The target is FlbT, a repressor of flagellar biosynthesis from Hyphomicrobiales bacteria; the sequence used here may be one domain of the protein.

Target sequence: MNITLRAGEKLYINGAVIRIDRKATIELLNDVTFLLENHVMQVDQATTPLRQIYFAVQVALMDPSSTETALSLSRRLIEGALQVFQNPAVLAGLKTVATQVERSRNFEALKTLRGMFPLEAAEMAGAPPSSPQHAA

The binder is an 85-residue minibinder that meets it with two helices.

Starting design: ESELVEVFIKAFKMALRFFRRKFKRRKNKKEKKKLIKAFKKQMKTFIELVEVLLKRQGIDYKEVIKELEEMAEKFLEELDKEEKN

Backbone model:
């Protein structure tokens, strides 16, 4: 797998933080999970339940002193979100994220959450559950 | 310092709007009570996350935490009144 990084850009991989001083392409020769700097969520973006879960898991990865607390908070946020959402794809994704966090697959959990953001936005836009299939 | 606090308060308010929409769309009183319980957990958990992050920044977080807790209590009271009406 090839990763292209810009000058000054950070890569988070297996507990290491790598900064590149000039544009470079890195080839990963085996399977590893990583976080690119452009996937780092800022706090002002943590404005929805799924984004708050993302932010909590991200804190656990980026701040060793807060890892256990942040992971505990992320599991509680996931549990609550399972009671809030009704879209089956969102619920299935939340269960996947819960399993990934439980197995310490936190980078995979962030990737799964990023894929769910469009589904969350659609549910927040108010796709009506009052479709004809509910009238029967 | 104070800008970070404002950002957390704004993020919290936006999450409350999400919860209110979910509450109004549920038709069953039993399901609405389950949502209130879930909202309490979500709000408490988010407030704890704010505390962790502000403490790391060396910011006096106690008044901010009280403000968020008061917002949560007021939000829940409003939902209870809407349920009775």
């Amino acid at each position: 797998m090839n990763i292209t990084l810009r000058a000054g850009e950070k890569l988070y991989i297996n507990g290491a933080v790598i900064r590149i001083d000039r544009k470079a392409t890195i080839e990963l020769l085996n399977d590893v999970t990583f976080l690119l700097e452009n996937h780092v969520m800022q706090v002002d973006q943590a404005t929805t339940p799924l984004r708050q879960i993302y932010f909590a898991v991200q804190v656990a990865l980026m701040d060793p002193s807060s890892t256990e607390t942040a992971l505990s908070l992320s599991r509680r946020l996931i549990e609550g979100a399972l009671q809030v959402f009704q879209n089956p794809a969102v619920l299935a994704g939340l269960k996947t994220v819960a399993t990934q966090v439980e197995r310490s697959r936190n980078f995979e959990a962030l990737k799964t959450l990023r894929g769910m953001f469009p589904l969350e936005a659609a549910e927040m836009a108010g796709a009506p559950p009052s479709s004809p299939q509910h009238a029967a | 310092e104070s800008e970070l606090v404002e950002v957390f308060i704004k993020a919290f308010k936006m999450a409350l709007r999400f919860f209110r929409r979910k509450f109004k769309r549920r038709k069953n009183k039993k399901e609405k009570k389950k949502l209130i319980k879930a909202f309490k957990k979500q709000m408490k958990t988010f407030i704890e996350l704010v505390e962790v992050l502000l403490k790391r920044q060396g910011i006096d977080y106690k008044e901010v935490i009280k403000e968020l807790e008061e917002m949560a209590e007021k939000f829940l009271e409003e939902l209870d009144k809407e349920e009775k009406n």

The site on FlbT is mostly helical. The binder's first helix runs past the target's Val43, Thr47, Pro49 and Met124, while its second follows the target's Val84, Leu77, Leu73, Phe55 and Val59. Charged target residues, including Asp63, Arg76 and Glu123, lie among these largely nonpolar side chains.

Every structure and binding outcome here is a computed prediction, and none has been measured. Each candidate is made from the best design so far and compared with it.

## Candidate 1: positions 45 and 53

Let's talk about T45N+L53R. It is predicted to hurt binding badly. The binder's Thr45 lies against the target's Leu73, Arg76 and Leu77 and hydrogen-bonds to Arg76, while the binder's Leu53 covers the target's Phe55 and Val59. The variant cannot be placed reliably, so its contacts are unknown. Both replacements bring more polar groups to greasy surfaces, a plausible cost, and neither is kept.

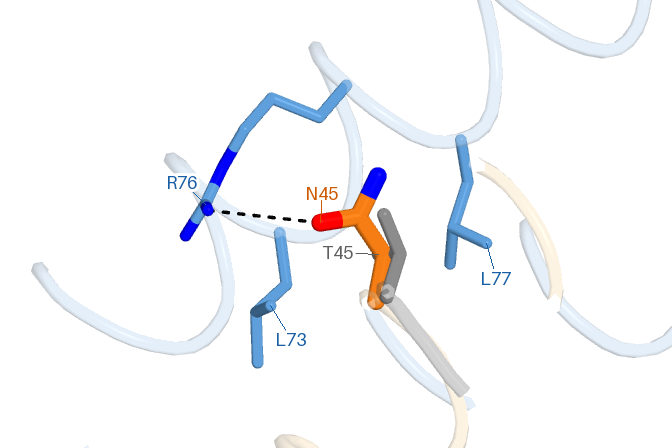
T45N beside the target's Leu73, Arg76 and Leu77, with the old side chain gray, the new one orange and target residues blue. The close-ups each come from a single predicted structure, whose polar contacts are dashed; only those that persist from model to model count as bonds in the text.

## Candidate 2: positions 18 and 21

Of the two, the best design so far and the F18D+R21M variant, the former is the better predicted binder by far. The binder's Phe18 rests on the target's Pro49, Phe85 and Met124, and the binder's Arg21 hydrogen-bonds to that methionine's backbone. No trustworthy arrangement emerges for the variant. Trading an aromatic ring for a small acid on a hydrophobic patch is the likelier problem, though methionine also cannot make arginine's hydrogen bond.

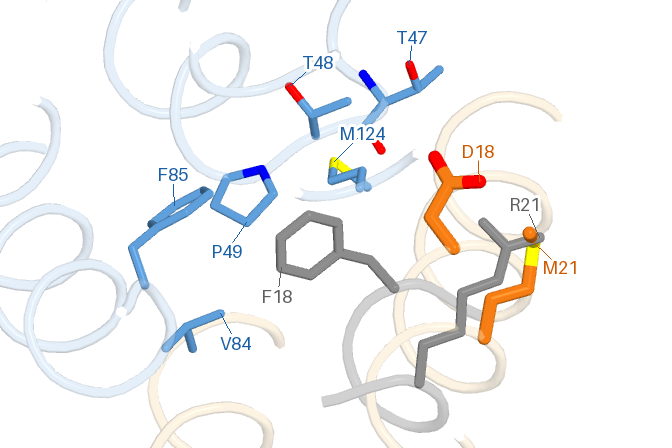
F18D+R21M near the target's Pro49, Phe85 and Met124.

## Candidate 3: positions 45 and 46

If T45F+F46Q is introduced, the predicted verdict is impaired binding. The binder's Phe45 still touches the target's Arg76 and Leu77, but loses threonine's hydrogen bond and its contact with Leu73. The binder's Gln46 adds a hydrogen bond to the target's Gln52, which its predecessor only touched. Contacts also shift along the first helix, so the bulky ring at 45 may alter how the binder sits.

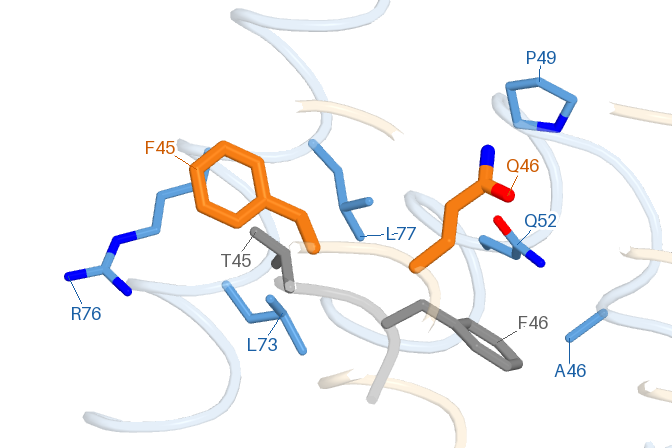
T45F+F46Q with the target's Gln52, Leu73, Arg76 and Leu77.

## Candidate 4: positions 21 and 22

Computed against the best design so far, R21K+K22A comes out positive for binding. The binder's Lys21 only grazes the target's Met124, where arginine made a backbone hydrogen bond. The binder's Ala22 gives up lysine's contact with the target's Val84 and its salt bridge to Glu123. These losses do not explain the gain. Both replacements are carried forward.

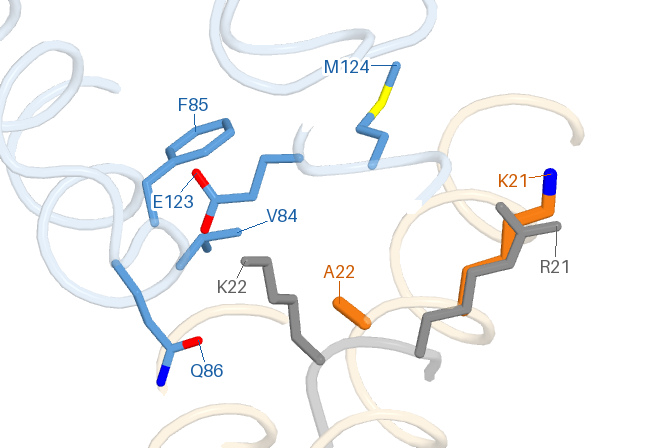
R21K+K22A near the target's Val84, Glu123 and Met124.

## Candidate 5: positions 18 and 41

The sequence containing F18W+K41N is predicted to bind more tightly. Like the phenylalanine before it, the binder's Trp18 touches the target's Thr48, Pro49, Phe85 and Met124, but it exchanges Glu120 for Val84. The broader ring may cover this hydrophobic patch better. The binder's Asn41 trades a salt bridge with the target's Glu79 for a hydrogen bond to the Arg76 backbone. Either replacement could be responsible, and both are kept.

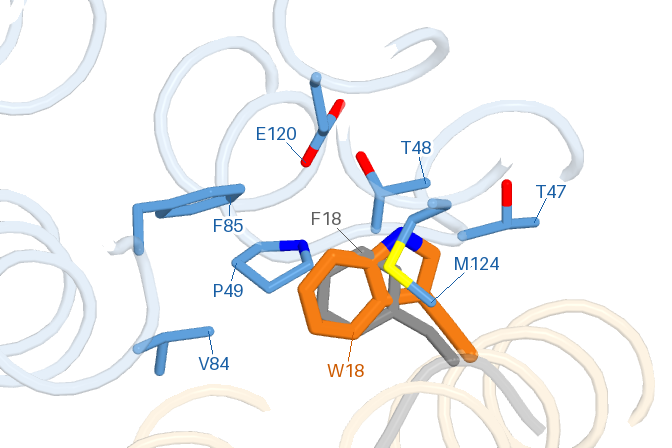
F18W among the target's Thr48, Pro49, Val84, Phe85 and Met124.

## Candidate 6: positions 22, 31 and 56

Let's talk about A22W+E31D+R56E. It sharply weakens predicted binding. The binder's Glu56 still hydrogen-bonds to the target's Ser65, but now puts a negative charge beside Asp63, arginine's salt-bridge partner. The binder's Trp22 reaches the target's Val84 and Phe85, while the binder's Trp18 loses both, suggesting that the rings compete for space. At binder position 31, either acid merely brushes the target's Gln86. Repulsion and crowding may both contribute.

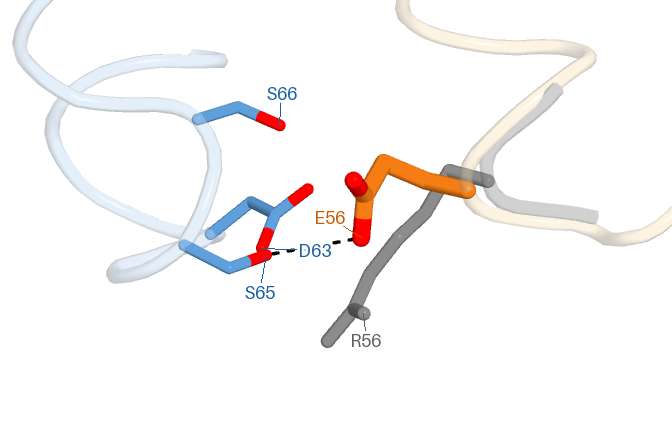
R56E beside the target's Asp63, Ser65 and Ser66.

## Candidate 7: positions 21 and 42

Between the best design so far and the K21W+Q42F variant, the prediction strongly favors the former. The binder's Gln42 fits against the target's Leu77 and Gly80 and hydrogen-bonds to the Leu77 backbone; phenylalanine retains only Gly80. The binder's Trp21 spreads beyond the target's Met124 to Val84 and Glu123. The whole binder sits differently, so the original arrangement perhaps cannot accommodate one or both rings.

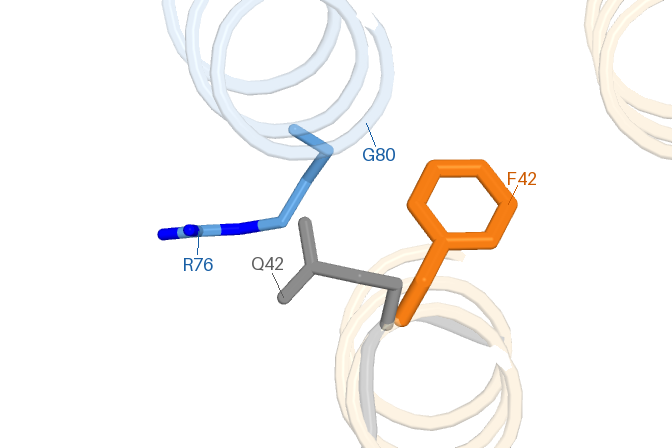
Q42F near the target's Arg76 and Gly80, with the old binder laid onto the new pose.

## Candidate 8: positions 38, 53 and 56

With A38H+L53I+R56W introduced, the computed verdict is severe impairment. The binder's His38 keeps alanine's contact with the target's Gln83, and the binder's Ile53 keeps leucine's with Phe55 and Val59. The binder's Trp56 lies against the target's Met62 and Asp63, without the salt bridge or the Ser65 hydrogen bond. Farther away, the binder's Phe19 loses the target's Pro49 and Val84. The altered shapes may unsettle the fit, but no single cause stands out.

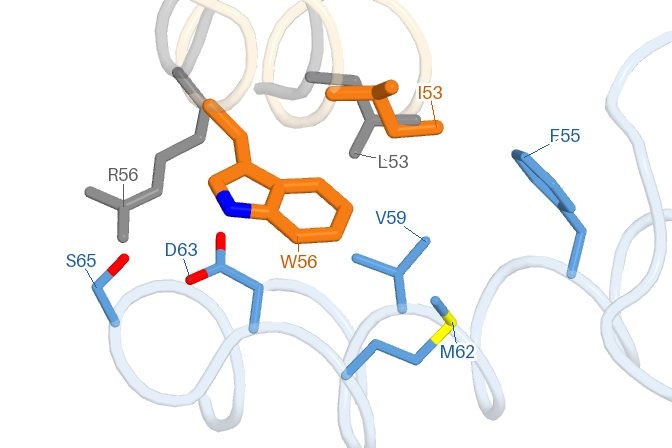
L53I+R56W with the target's Phe55, Val59, Met62 and Asp63.

## Candidate 9: positions 45 and 49

Computed against the best design so far, T45S+L49Q is strongly negative for binding. The binder's Leu49 nestles among the target's Phe55, Ala56 and Leu73, and the binder's Thr45 also touches that leucine. The variant has no dependable placement. Serine lacks threonine's methyl group and glutamine brings a polar amide, so together they probably weaken one continuous hydrophobic contact.

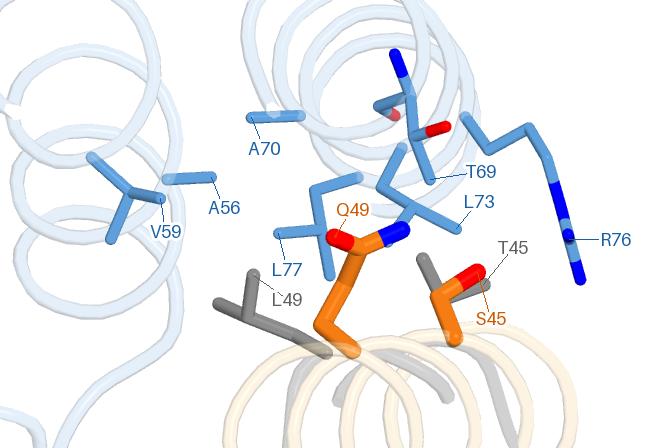
T45S+L49Q near the target's Ala56, Leu73 and Leu77, with the variant laid onto the earlier design's pose.

## Candidate 10: positions 41 and 44

The sequence containing N41P+K44E is expected to bind about as tightly as before. The binder's Pro41 loses the hydrogen bond to the target's Arg76 backbone. The binder's Glu44 removes a positive charge near that arginine but forms no lasting contact. These positions may matter little, or their effects may cancel. The best design so far stays.

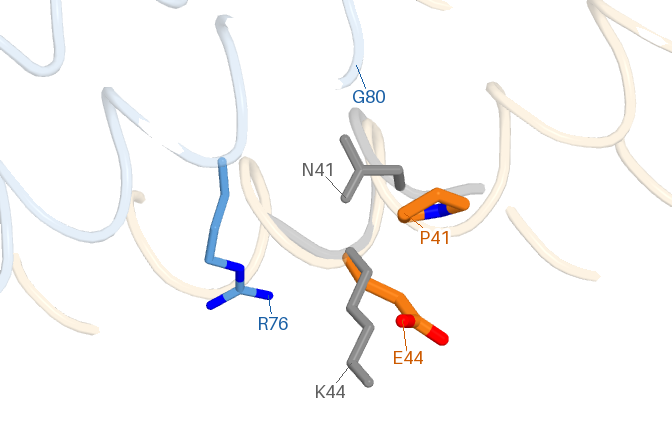
N41P+K44E near the target's Arg76 and Gly80.

## Candidate 11: positions 35 and 48

Let's talk about L35H+E48I. It hurts predicted binding. The binder's His35 scarcely reaches the target's Val84, which leucine rested against. The binder's Ile48 keeps glutamate's contact with the target's Leu73 but cannot form its salt bridge to Arg76. Either the weaker nonpolar contact or the missing charge pair could account for the decline.

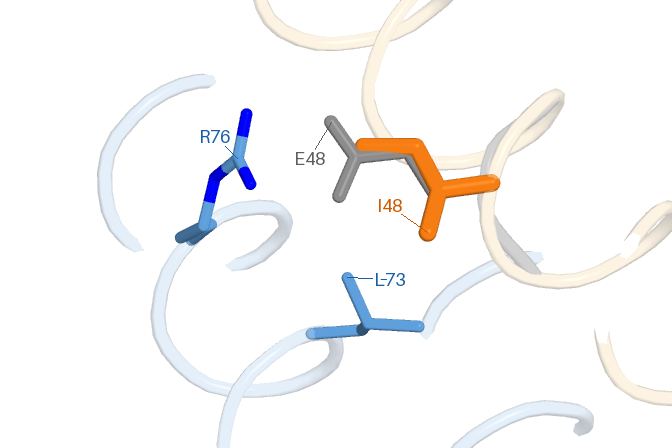
E48I beside the target's Leu73 and Arg76.

## Candidate 12: positions 7, 19 and 25

Of the two, the best design so far and the V7E+F19W+R25M variant, the better predicted binder is the variant. The binder's Trp19 offers a larger ring to the same target residues, Pro49 and Val84. The binder's Met25 lies against the target's Met124, where arginine instead hydrogen-bonded to the Glu123 backbone. The binder's Glu7 keeps the target's Val43 but loses Asp44.

Elsewhere, the binder's Phe8 gains the target's Phe55, and the binder's Lys21 hydrogen-bonds to the Met124 backbone. Fuller hydrophobic coverage is a reasonable explanation, although no replacement is isolated. All three are carried forward.

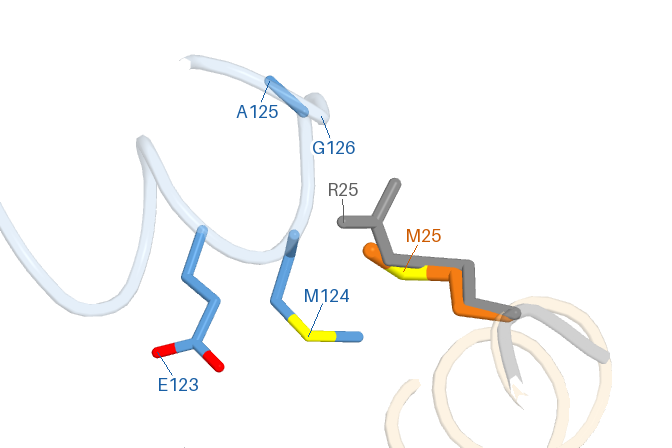
R25M beside the target's Glu123, Met124, Ala125 and Gly126.

## Candidate 13: positions 14 and 33

If M14A+K33E is introduced, the predicted verdict is essentially no change. The binder's Ala14 still touches the target's Thr47, suggesting that methionine's length is unnecessary. Binder position 33 makes no persistent contact with either charge. Neither replacement is kept.

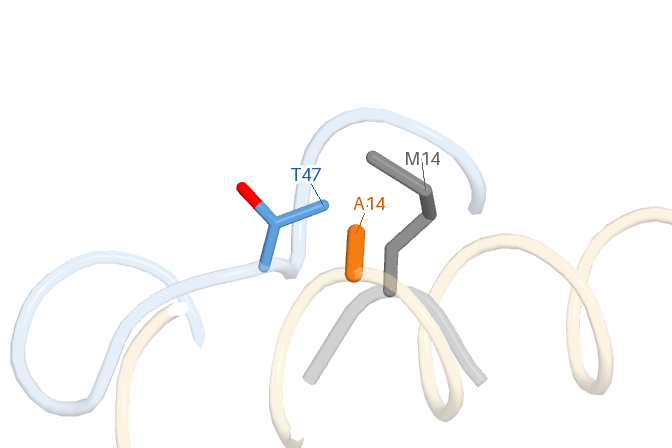
M14A beside the target's Thr47.

## Candidate 14: positions 41 and 56

Computed against the best design so far, N41M+R56I is about flat for binding. The binder's Met41 exchanges the backbone hydrogen bond for contact with the target's Glu79 and Gly80. The binder's Ile56 only skims the target's Asp63 and Ser66, losing the salt bridge and the Ser65 hydrogen bond. Unless methionine compensates, that bridge is dispensable, and its loss alone would not explain candidates 6 and 8. The pair is not adopted.

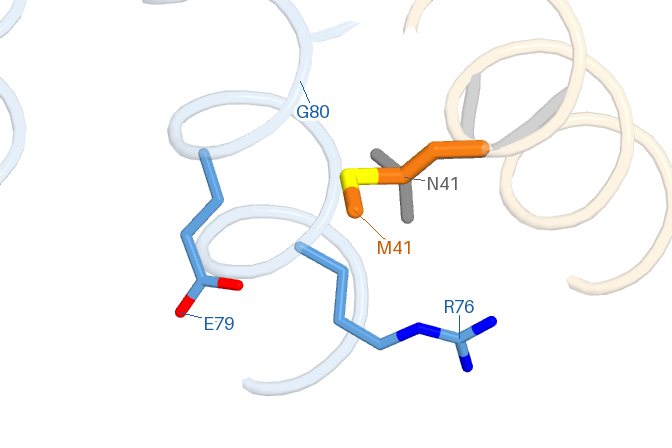
N41M near the target's Arg76, Glu79 and Gly80.

## Candidate 15: positions 7, 42 and 49

The sequence containing E7K+Q42Y+L49E is predicted to bind more loosely. The binder's Lys7 adds the target's Asp44 to its contact with Val43. However, the binder's Tyr42 leaves the target's Leu77 and Gly80 for Gln52, and the binder's Glu49 keeps Phe55 but loses Ala56 and Leu73. This echoes candidates 7 and 9: a ring at 42 and a polar group at 49 both appear ill-suited.

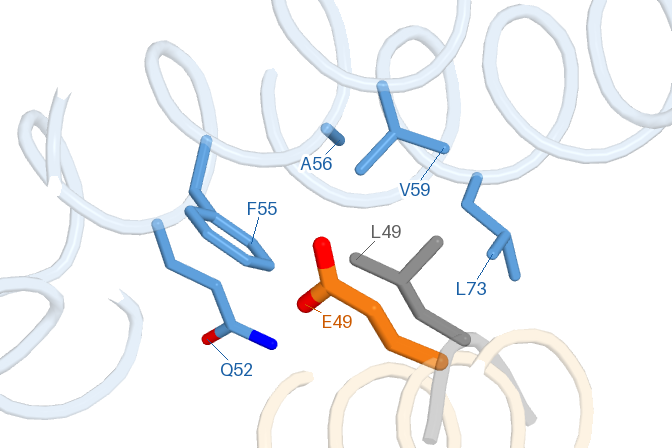
L49E among the target's Phe55, Ala56, Val59 and Leu73.

## Candidate 16: positions 26 and 34

Let's talk about R26V+K34L. It leaves predicted binding about the same. The binder's Arg26, in a loop, hydrogen-bonds to the target's Val84 backbone, and the binder's Lys34 to the target's Gln83. Neither replacement holds a contact, and the binder's Lys21 also lets go of the target's Met124. These bonds may be worth little because water can satisfy the same groups. The best design so far is unchanged.

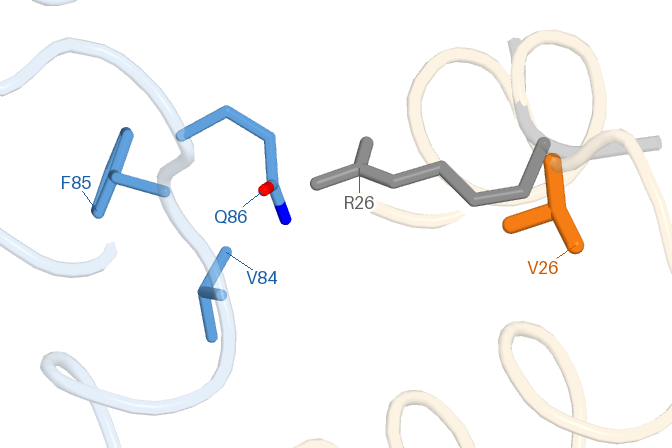
R26V near the target's Val84, Phe85 and Gln86.

## Candidate 17: positions 41 and 45

Of the two, the best design so far and the N41Y+T45V variant, neither is the clearly better predicted binder. The binder's Tyr41 lies against the target's Arg76 and Gly80 and hydrogen-bonds to Glu79. The binder's Val45 loses threonine's hydrogen bond but keeps the target's Leu73, Arg76 and Leu77. Given the declines in candidates with asparagine, serine or phenylalanine here, a compact, branched shape may matter more than the hydroxyl. This pair is not adopted.

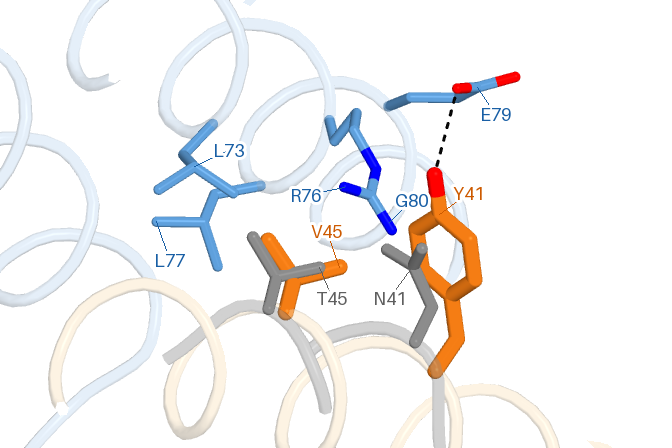
N41Y+T45V with the target's Leu73, Arg76, Leu77, Glu79 and Gly80.

## The resulting design

The best design overall is candidate 12, which carries V7E+F18W+F19W+R21K+K22A+R25M+K41N. It is predicted to bind far better than the start, with a confidently modelled interface.

Final design: ESELVEEFIKAFKMALRWWRKAFKMRKNKKEKKKLIKAFKNQMKTFIELVEVLLKRQGIDYKEVIKELEEMAEKFLEELDKEEKN

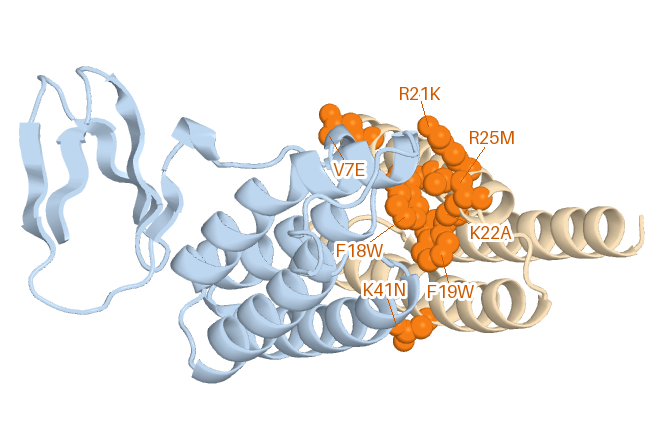
The final complex, with the target pale blue, the binder pale orange and side chains that differ from the start as orange spheres.

## What FlbT wants from a binder

The predictions favor hydrophobic coverage from both helices, though every assignment is an inference from grouped replacements. On the first helix, they favor tryptophans at binder positions 18 and 19 over the target's Pro49 and Val84, with 18 also reaching Phe85 and Met124. A small residue at binder position 22 and methionine at 25 accompany them.

On the second helix, they favor threonine or valine at binder position 45 and leucines at 49 and 53, covering the target's Leu77, Leu73, Phe55 and Val59. They also favor keeping the binder's Gln42 for the target's Leu77 backbone, the binder's Leu35 against Val84, and the binder's Glu48 opposite Arg76. Binder positions 14, 26, 33, 34, 41 and 44 appear more forgiving.

The predictions disfavor charged or strongly polar side chains at binder positions 18, 49 and 53, bulky rings at 21, 22, 42, 45 and 56, and an acid facing the target's Asp63.